# Designing a minibinder against an Agenet domain-containing protein

A phenylalanine on a loop, directly beside an aspartate, marks the site on our target, an Agenet domain-containing protein from Pentapetalae. The pair places a nonpolar ring next to a negative charge, and the surrounding strands and loops also mix aromatic and charged side chains.

Target sequence, possibly one domain of the protein: MRFKKGTKVEVLSKKEVPSGSWHCAEIISGNGHNYKVRYEAYSNAVDKTIVEMVSRKAVRPCPPALVVSDNWVPGDVVEVFDNFSWKMATILAILEKKYVLVRLLGSSLEFRVSKFDIRVRQSWQDNEWVVIGKVLPNLCSSCI

Starting binder, a helical design of 63 residues: MSEREFFQIIMDLFEDDPELEEIQDDLEKYRRFRFLAQALIKKRGGDDDPAEIAKEALRAMNQ

Computed backbone of the complex, before any changes:
Amino acid sequence: MRFKKGTKVEVLSKKEVPSGSWHCAEIISGNGHNYKVRYEAYSNAVDKTIVEMVSRKAVRPCPPALVVSDNWVPGDVVEVFDNFSWKMATILAILEKKYVLVRLLGSSLEFRVSKFDIRVRQSWQDNEWVVIGKVLPNLCSSCI
Amino acid sequence: MSEREFFQIIMDLFEDDPELEEIQDDLEKYRRFRFLAQALIKKRGGDDDPAEIAKEALRAMNQ
């Protein structure tokens, strides 16, 4: 798949966590195999624009915003926004006042996150989005 | 103090402050508050009192 200049994308990095983190970026240029990207940054939190050449294999479109019901349960694998990137995490507990306790996948790090920093985990496969890591809706406990 | 540590502390403070509590339920206010607080932490090197940073971010939101 070729990405056009100006397309918003996510770029995979394994430097921070082994399970990977997806960083929001914009395509500046590319030849279909390698792309020059500019990473999205909060202007006041990051003082400089970061530009990098990345392989097409590390680039995916931005996942669609799916309607998320409050059906999160312990054991769900989700993506959480942490330190300016989306990381995979397992839900450990649902807390009062719309917070969720998570553990980063492949790590012992546990912390609370707002519902606004959680999204459905999706995988980009064959030009399609696939939802993964979600316990089936409407199940209360072990039922299968 | 890291940004993650700051937000762990501020989540507890949200329960005790009506202005901060309102932010927890509004996506746009939450994102704006988080952005302003992160900028203040970076500007000041992360050693400031989290409650003072949160109050300053709230003042900036209300301008």

All structures and effects described here are computed, and none is confirmed by experiment. Each round mutates the reference, meaning the best design so far. Target residues are always labelled as such, and all others belong to the binder.

## Helix 1 and the basic patch

Round 1 makes E3D and E15L, both in helix 1, and is predicted to improve binding. Position 3 has no steady target contact in either form. E15 rests against target K97, whereas L15 makes a backbone hydrogen bond with it, and neighbouring D16 gains a salt bridge to that lysine. This rearrangement may explain the gain, though neither mutation is tested alone. Both enter the reference.

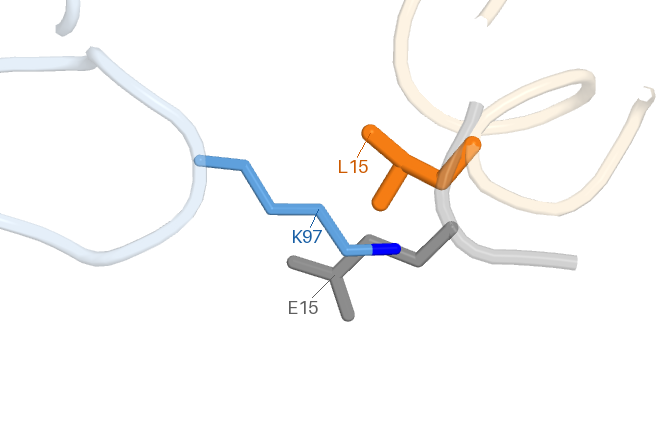
E15L beside target K97, with the old side chain in gray, the new one in orange and the target in blue. In every panel, a dashed line is a polar contact in that particular model; the text goes by what most predictions agree on, which may be fewer bonds.

Round 2 tries Q8M and D16L in the same helix, a pair predicted to impair binding. Methionine lies against target Y99 and R112 but gives up the hydrogen bonds from Q8 to that arginine. Leucine loses the salt bridge to target K97. Nonpolar contact seems a poor substitute for these polar links, and the reference stays.

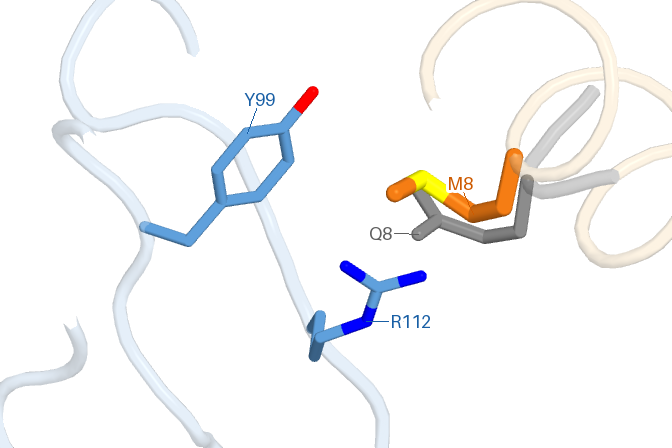
Q8M with target Y99 and R112.

In round 3, M11L and L15D are predicted to impair binding and are dropped. L11 packs against target R112 and V113, where M11 only grazes target Y99. However, D15 loses the backbone bond to target K97, the D16 salt bridge disappears, and D3 comes near the like charge of target D82. These costs may outweigh the added packing and the new hydrogen bonds from D3 and Q8.

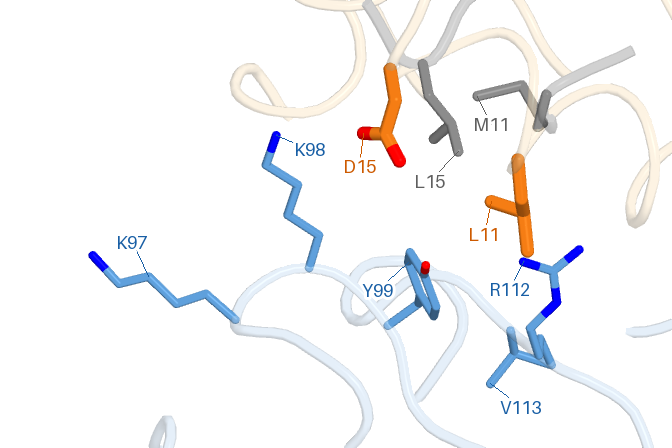
L15D and M11L among target K97, K98, Y99, R112 and V113.

## Helices 2 and 3 and the loop between them

Round 4 combines D26T in the loop with K42A in helix 3, and is predicted to impair binding severely. In the reference, D26 brushes target F116 and K42 leans on target F84. The variant cannot be placed reliably on the target and is discarded. Losing the long lysine side chain is one possible cause, and disturbing the loop is another.

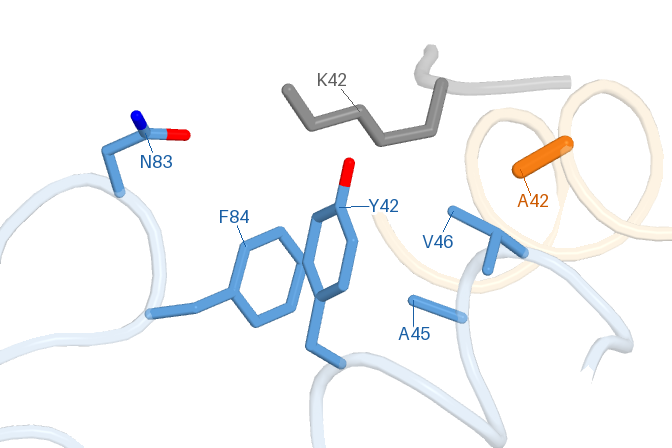
K42A overlaid on the reference pose, near target Y42, N83 and F84.

Round 5 introduces Q24F in helix 2 and D26F, again with a large predicted impairment. Q24 lightly touches target K98, Y99 and F116, so added rings might seem to suit the neighbourhood. Yet no dependable complex emerges, and the light original contacts do not explain why. Neither mutation is kept.

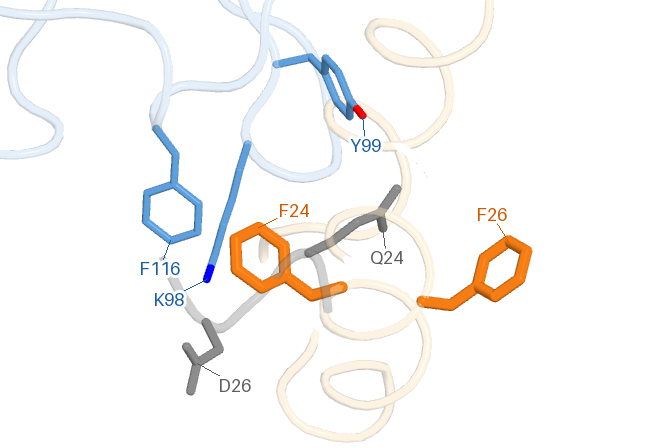
Q24F and D26F laid onto the reference pose beside target K98, Y99 and F116.

Round 6 changes helix 3 with F35D and A39L, and binding is predicted to improve. F35 contacts target N44, A45 and F84, of which D35 keeps only the last. Meanwhile, position 39 trades target A45 for the rings of target Y42 and F84. Leucine plausibly fills this aromatic patch better than alanine, although the credit belongs to the pair. Despite some lost packing at Q8 and R34, this becomes the reference.

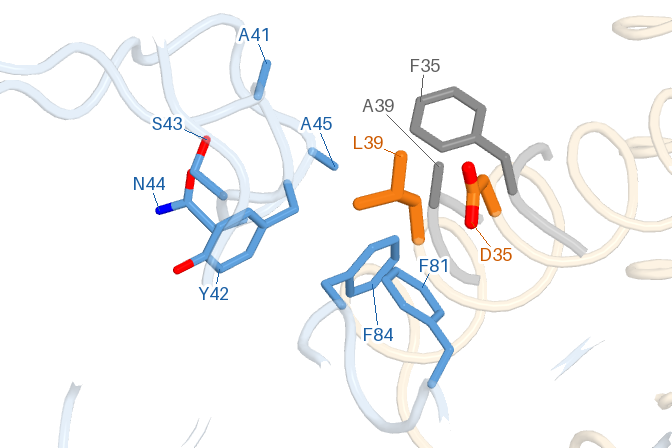
F35D and A39L with target Y42, N44, A45, F81 and F84.

## Around the target's aspartates and aromatic loops

Round 7 pairs R4E in helix 1 with D25N in helix 2 and is predicted to impair binding greatly. R4 forms a salt bridge with target D82 and rests on target F111, whereas E4 brings a negative charge to that aspartate. N25 reduces a salt bridge with target K98 to a hydrogen bond. Poorer charge matching is the likely cause, and the reference stands.

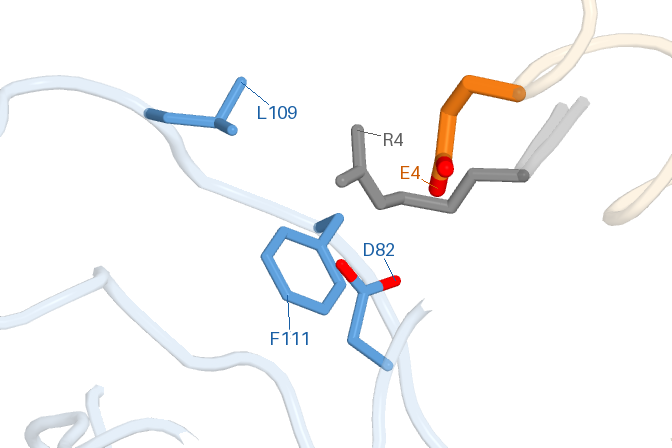
R4E near target D82, L109 and F111.

For round 8, D26M and Y30K, the prediction is sharply impaired binding. Y30, in helix 3, lies against target S114, F116 and D117 and hydrogen bonds to the aspartate. Lysine could in principle pair with that charge, but the variant has no reliable placement and is set aside. Loss of the ring may matter, as may the loop change.

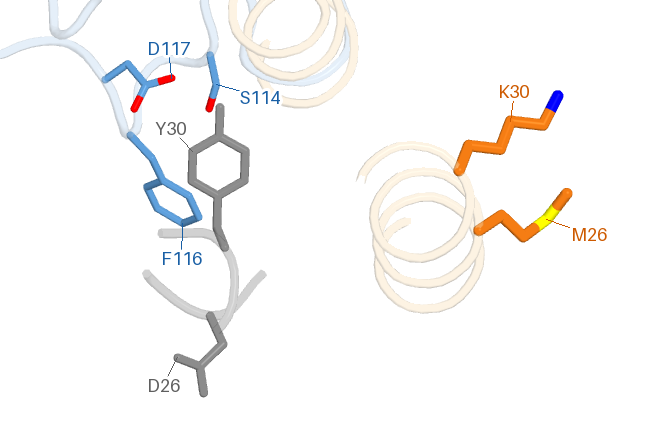
Y30K and D26M superimposed on the reference pose, with target S114, F116 and D117.

Round 9 makes R34S in helix 3 and A54L in helix 4, which are predicted to impair binding heavily. R34 lies on target F81 and forms a salt bridge with target D117, while A54 has no steady target contact. Serine lacks arginine's reach and charge, and leucine might disturb the binder's own packing. With no trustworthy pose, the cause stays open. Both are dropped.

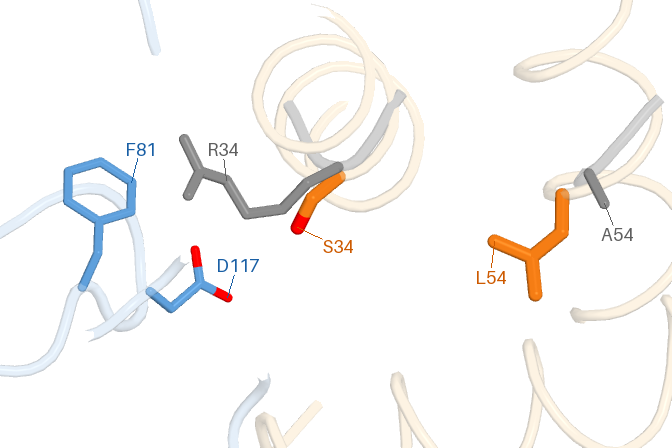
R34S and A54L on the reference pose, with target F81 and D117.

R4F and D35M, in round 10, are also predicted to impair binding severely, and are not retained. The reference has R4 paired with target D82 and D35 against target F84, but the variant's placement is uncertain. Phenylalanine, like glutamate earlier, cannot make the salt bridge, which suggests that positive charge matters at position 4.

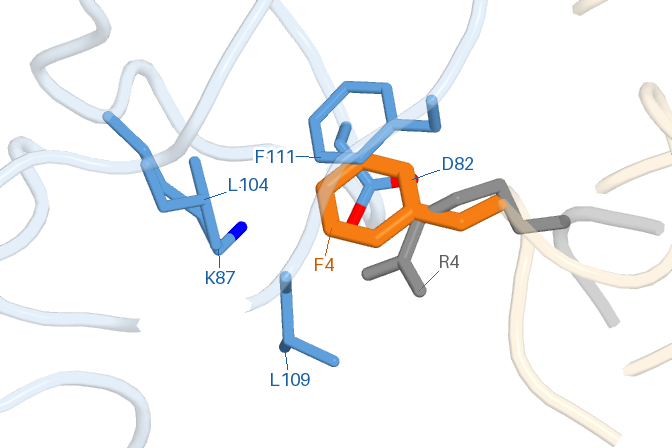
R4F among target D82, K87, L104, L109 and F111.

Round 11 brings D26F with K42H, and predicted binding is strongly impaired. In the current reference, K42 hydrogen bonds to target N83 as well as touching target F84, and the shorter histidine may not manage both. No convincing complex is found, so the reference holds. Every variant that replaces D26 has now fared this way, perhaps because aspartate shapes the loop, but each also carries another mutation.

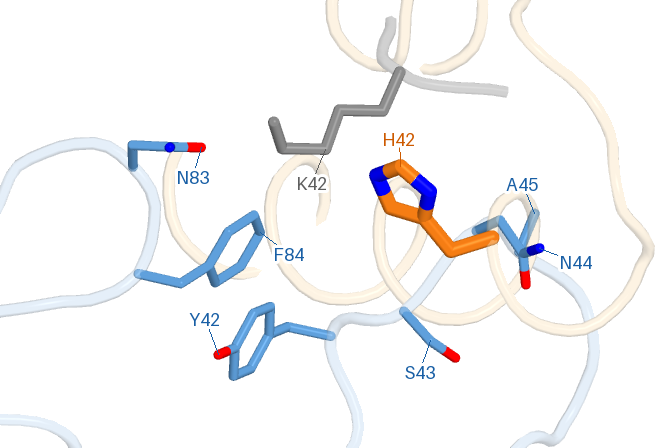
K42H overlaid on the reference pose near target Y42, N83 and F84.

## Along the face of helix 3

Round 12 makes Y30W, with K55A in helix 4, and is predicted to improve binding. Tryptophan preserves the packing against target S114 and F116 and the hydrogen bond to target D117. Position 55 has no steady target contact before or after. Elsewhere, R4 gains a salt bridge to target E16 and contact with target L109, and Q8 gains a backbone hydrogen bond to target R112. A broader ring that still donates a hydrogen bond may seat the binder better, though K55A could contribute. Both are carried forward.

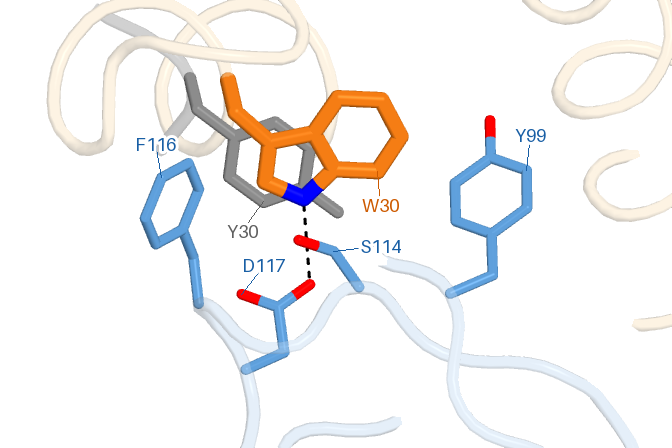
Y30W with target Y99, S114, F116 and D117.

In round 13, F14M in helix 1 and W30H are predicted to impair binding. Position 14 loses a glancing contact with target Y99. H30 still touches target F116 and bonds to target D117, but no longer reaches target S114, and the bridge from R4 to target E16 goes too. The smaller ring seems to do only part of the job. The reference is unchanged.

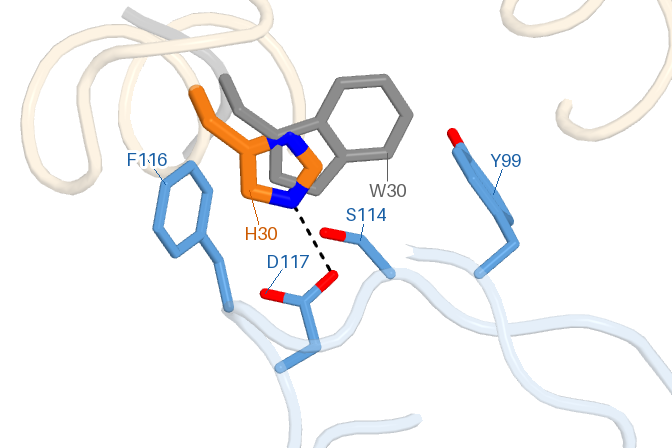
W30H beside target Y99, S114, F116 and D117.

Round 14 tests W30L and K43V, which are predicted to impair binding greatly. The variant finds no reliable pose and is rejected. K43 has no steady target contact, so suspicion falls on position 30, where leucine offers neither a ring for target F116 nor a hydrogen bond donor for target D117.

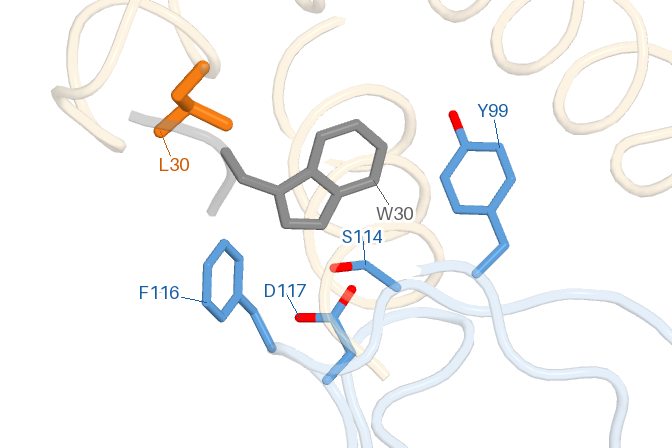
W30L laid onto the reference pose, with target Y99, S114, F116 and D117.

With R31I and K43M, round 15 gives another large predicted impairment. R31 hydrogen bonds to the backbone of target F116 and forms a salt bridge with target D117, and an isoleucine side chain can do neither. That loss may be why the complex cannot be modelled with confidence, although K43M is not cleared. Neither is adopted.

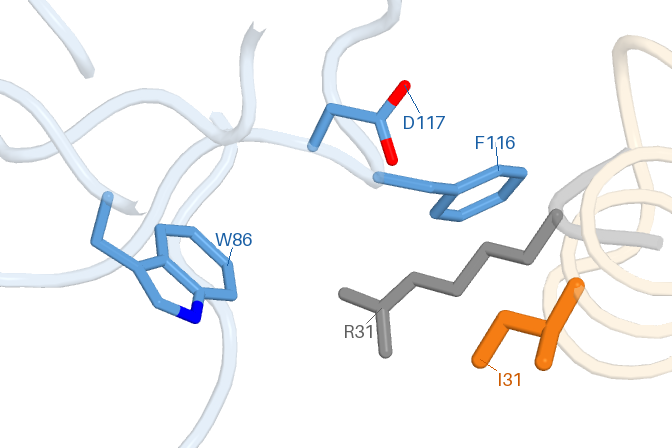
R31I near target W86, F116 and D117.

Round 16 combines L15Q in helix 1 with L39I, and binding is predicted to be much impaired. L15 now packs against target K97 and Y99, whereas glutamine only skims target K97 and R112. I39 contacts target N44 and A45 in place of the rings of target Y42 and F84, and R31 loses its salt bridge. Greater polarity at position 15 and altered branching at position 39 could both contribute. The reference is retained.

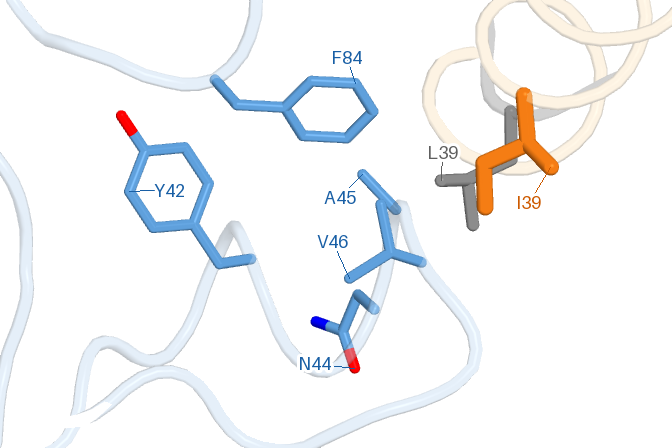
L39I with target Y42, N44, A45, V46 and F84.

## The whole interface

The best design comes from round 12 and carries E3D, E15L, Y30W, F35D, A39L and K55A. It is predicted to bind far better than the start, with a confidently modelled interface.

Final sequence: MSDREFFQIIMDLFLDDPELEEIQDDLEKWRRFRDLAQLLIKKRGGDDDPAEIAAEALRAMNQ

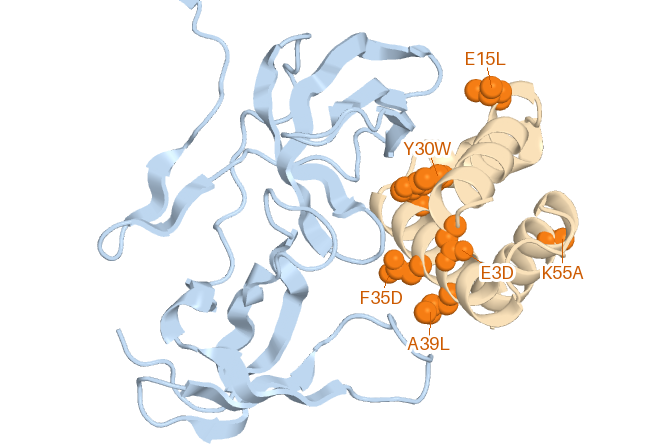
The final complex, with the target in pale blue, the binder in pale orange and side chains that differ from the start as orange spheres.

Because the mutations come in pairs, preferences at single positions remain inferences. At target F116 and D117, the predictions favor a large aromatic hydrogen bond donor at position 30, with tryptophan in the best design, supported by arginines at 31 and 34. Around target Y42 and F84, they favor leucine at 39 and lysine at 42, and accept aspartate at 35.

On the other helices, they favor arginine at 4 for target E16 and D82, glutamine at 8 for target R112, leucine at 15 for target K97 and Y99, and aspartate at 25 for target K98. They argue against removing or reversing these charge pairs, shrinking or removing the ring at 30, making position 15 polar, and replacing D26 in the loop.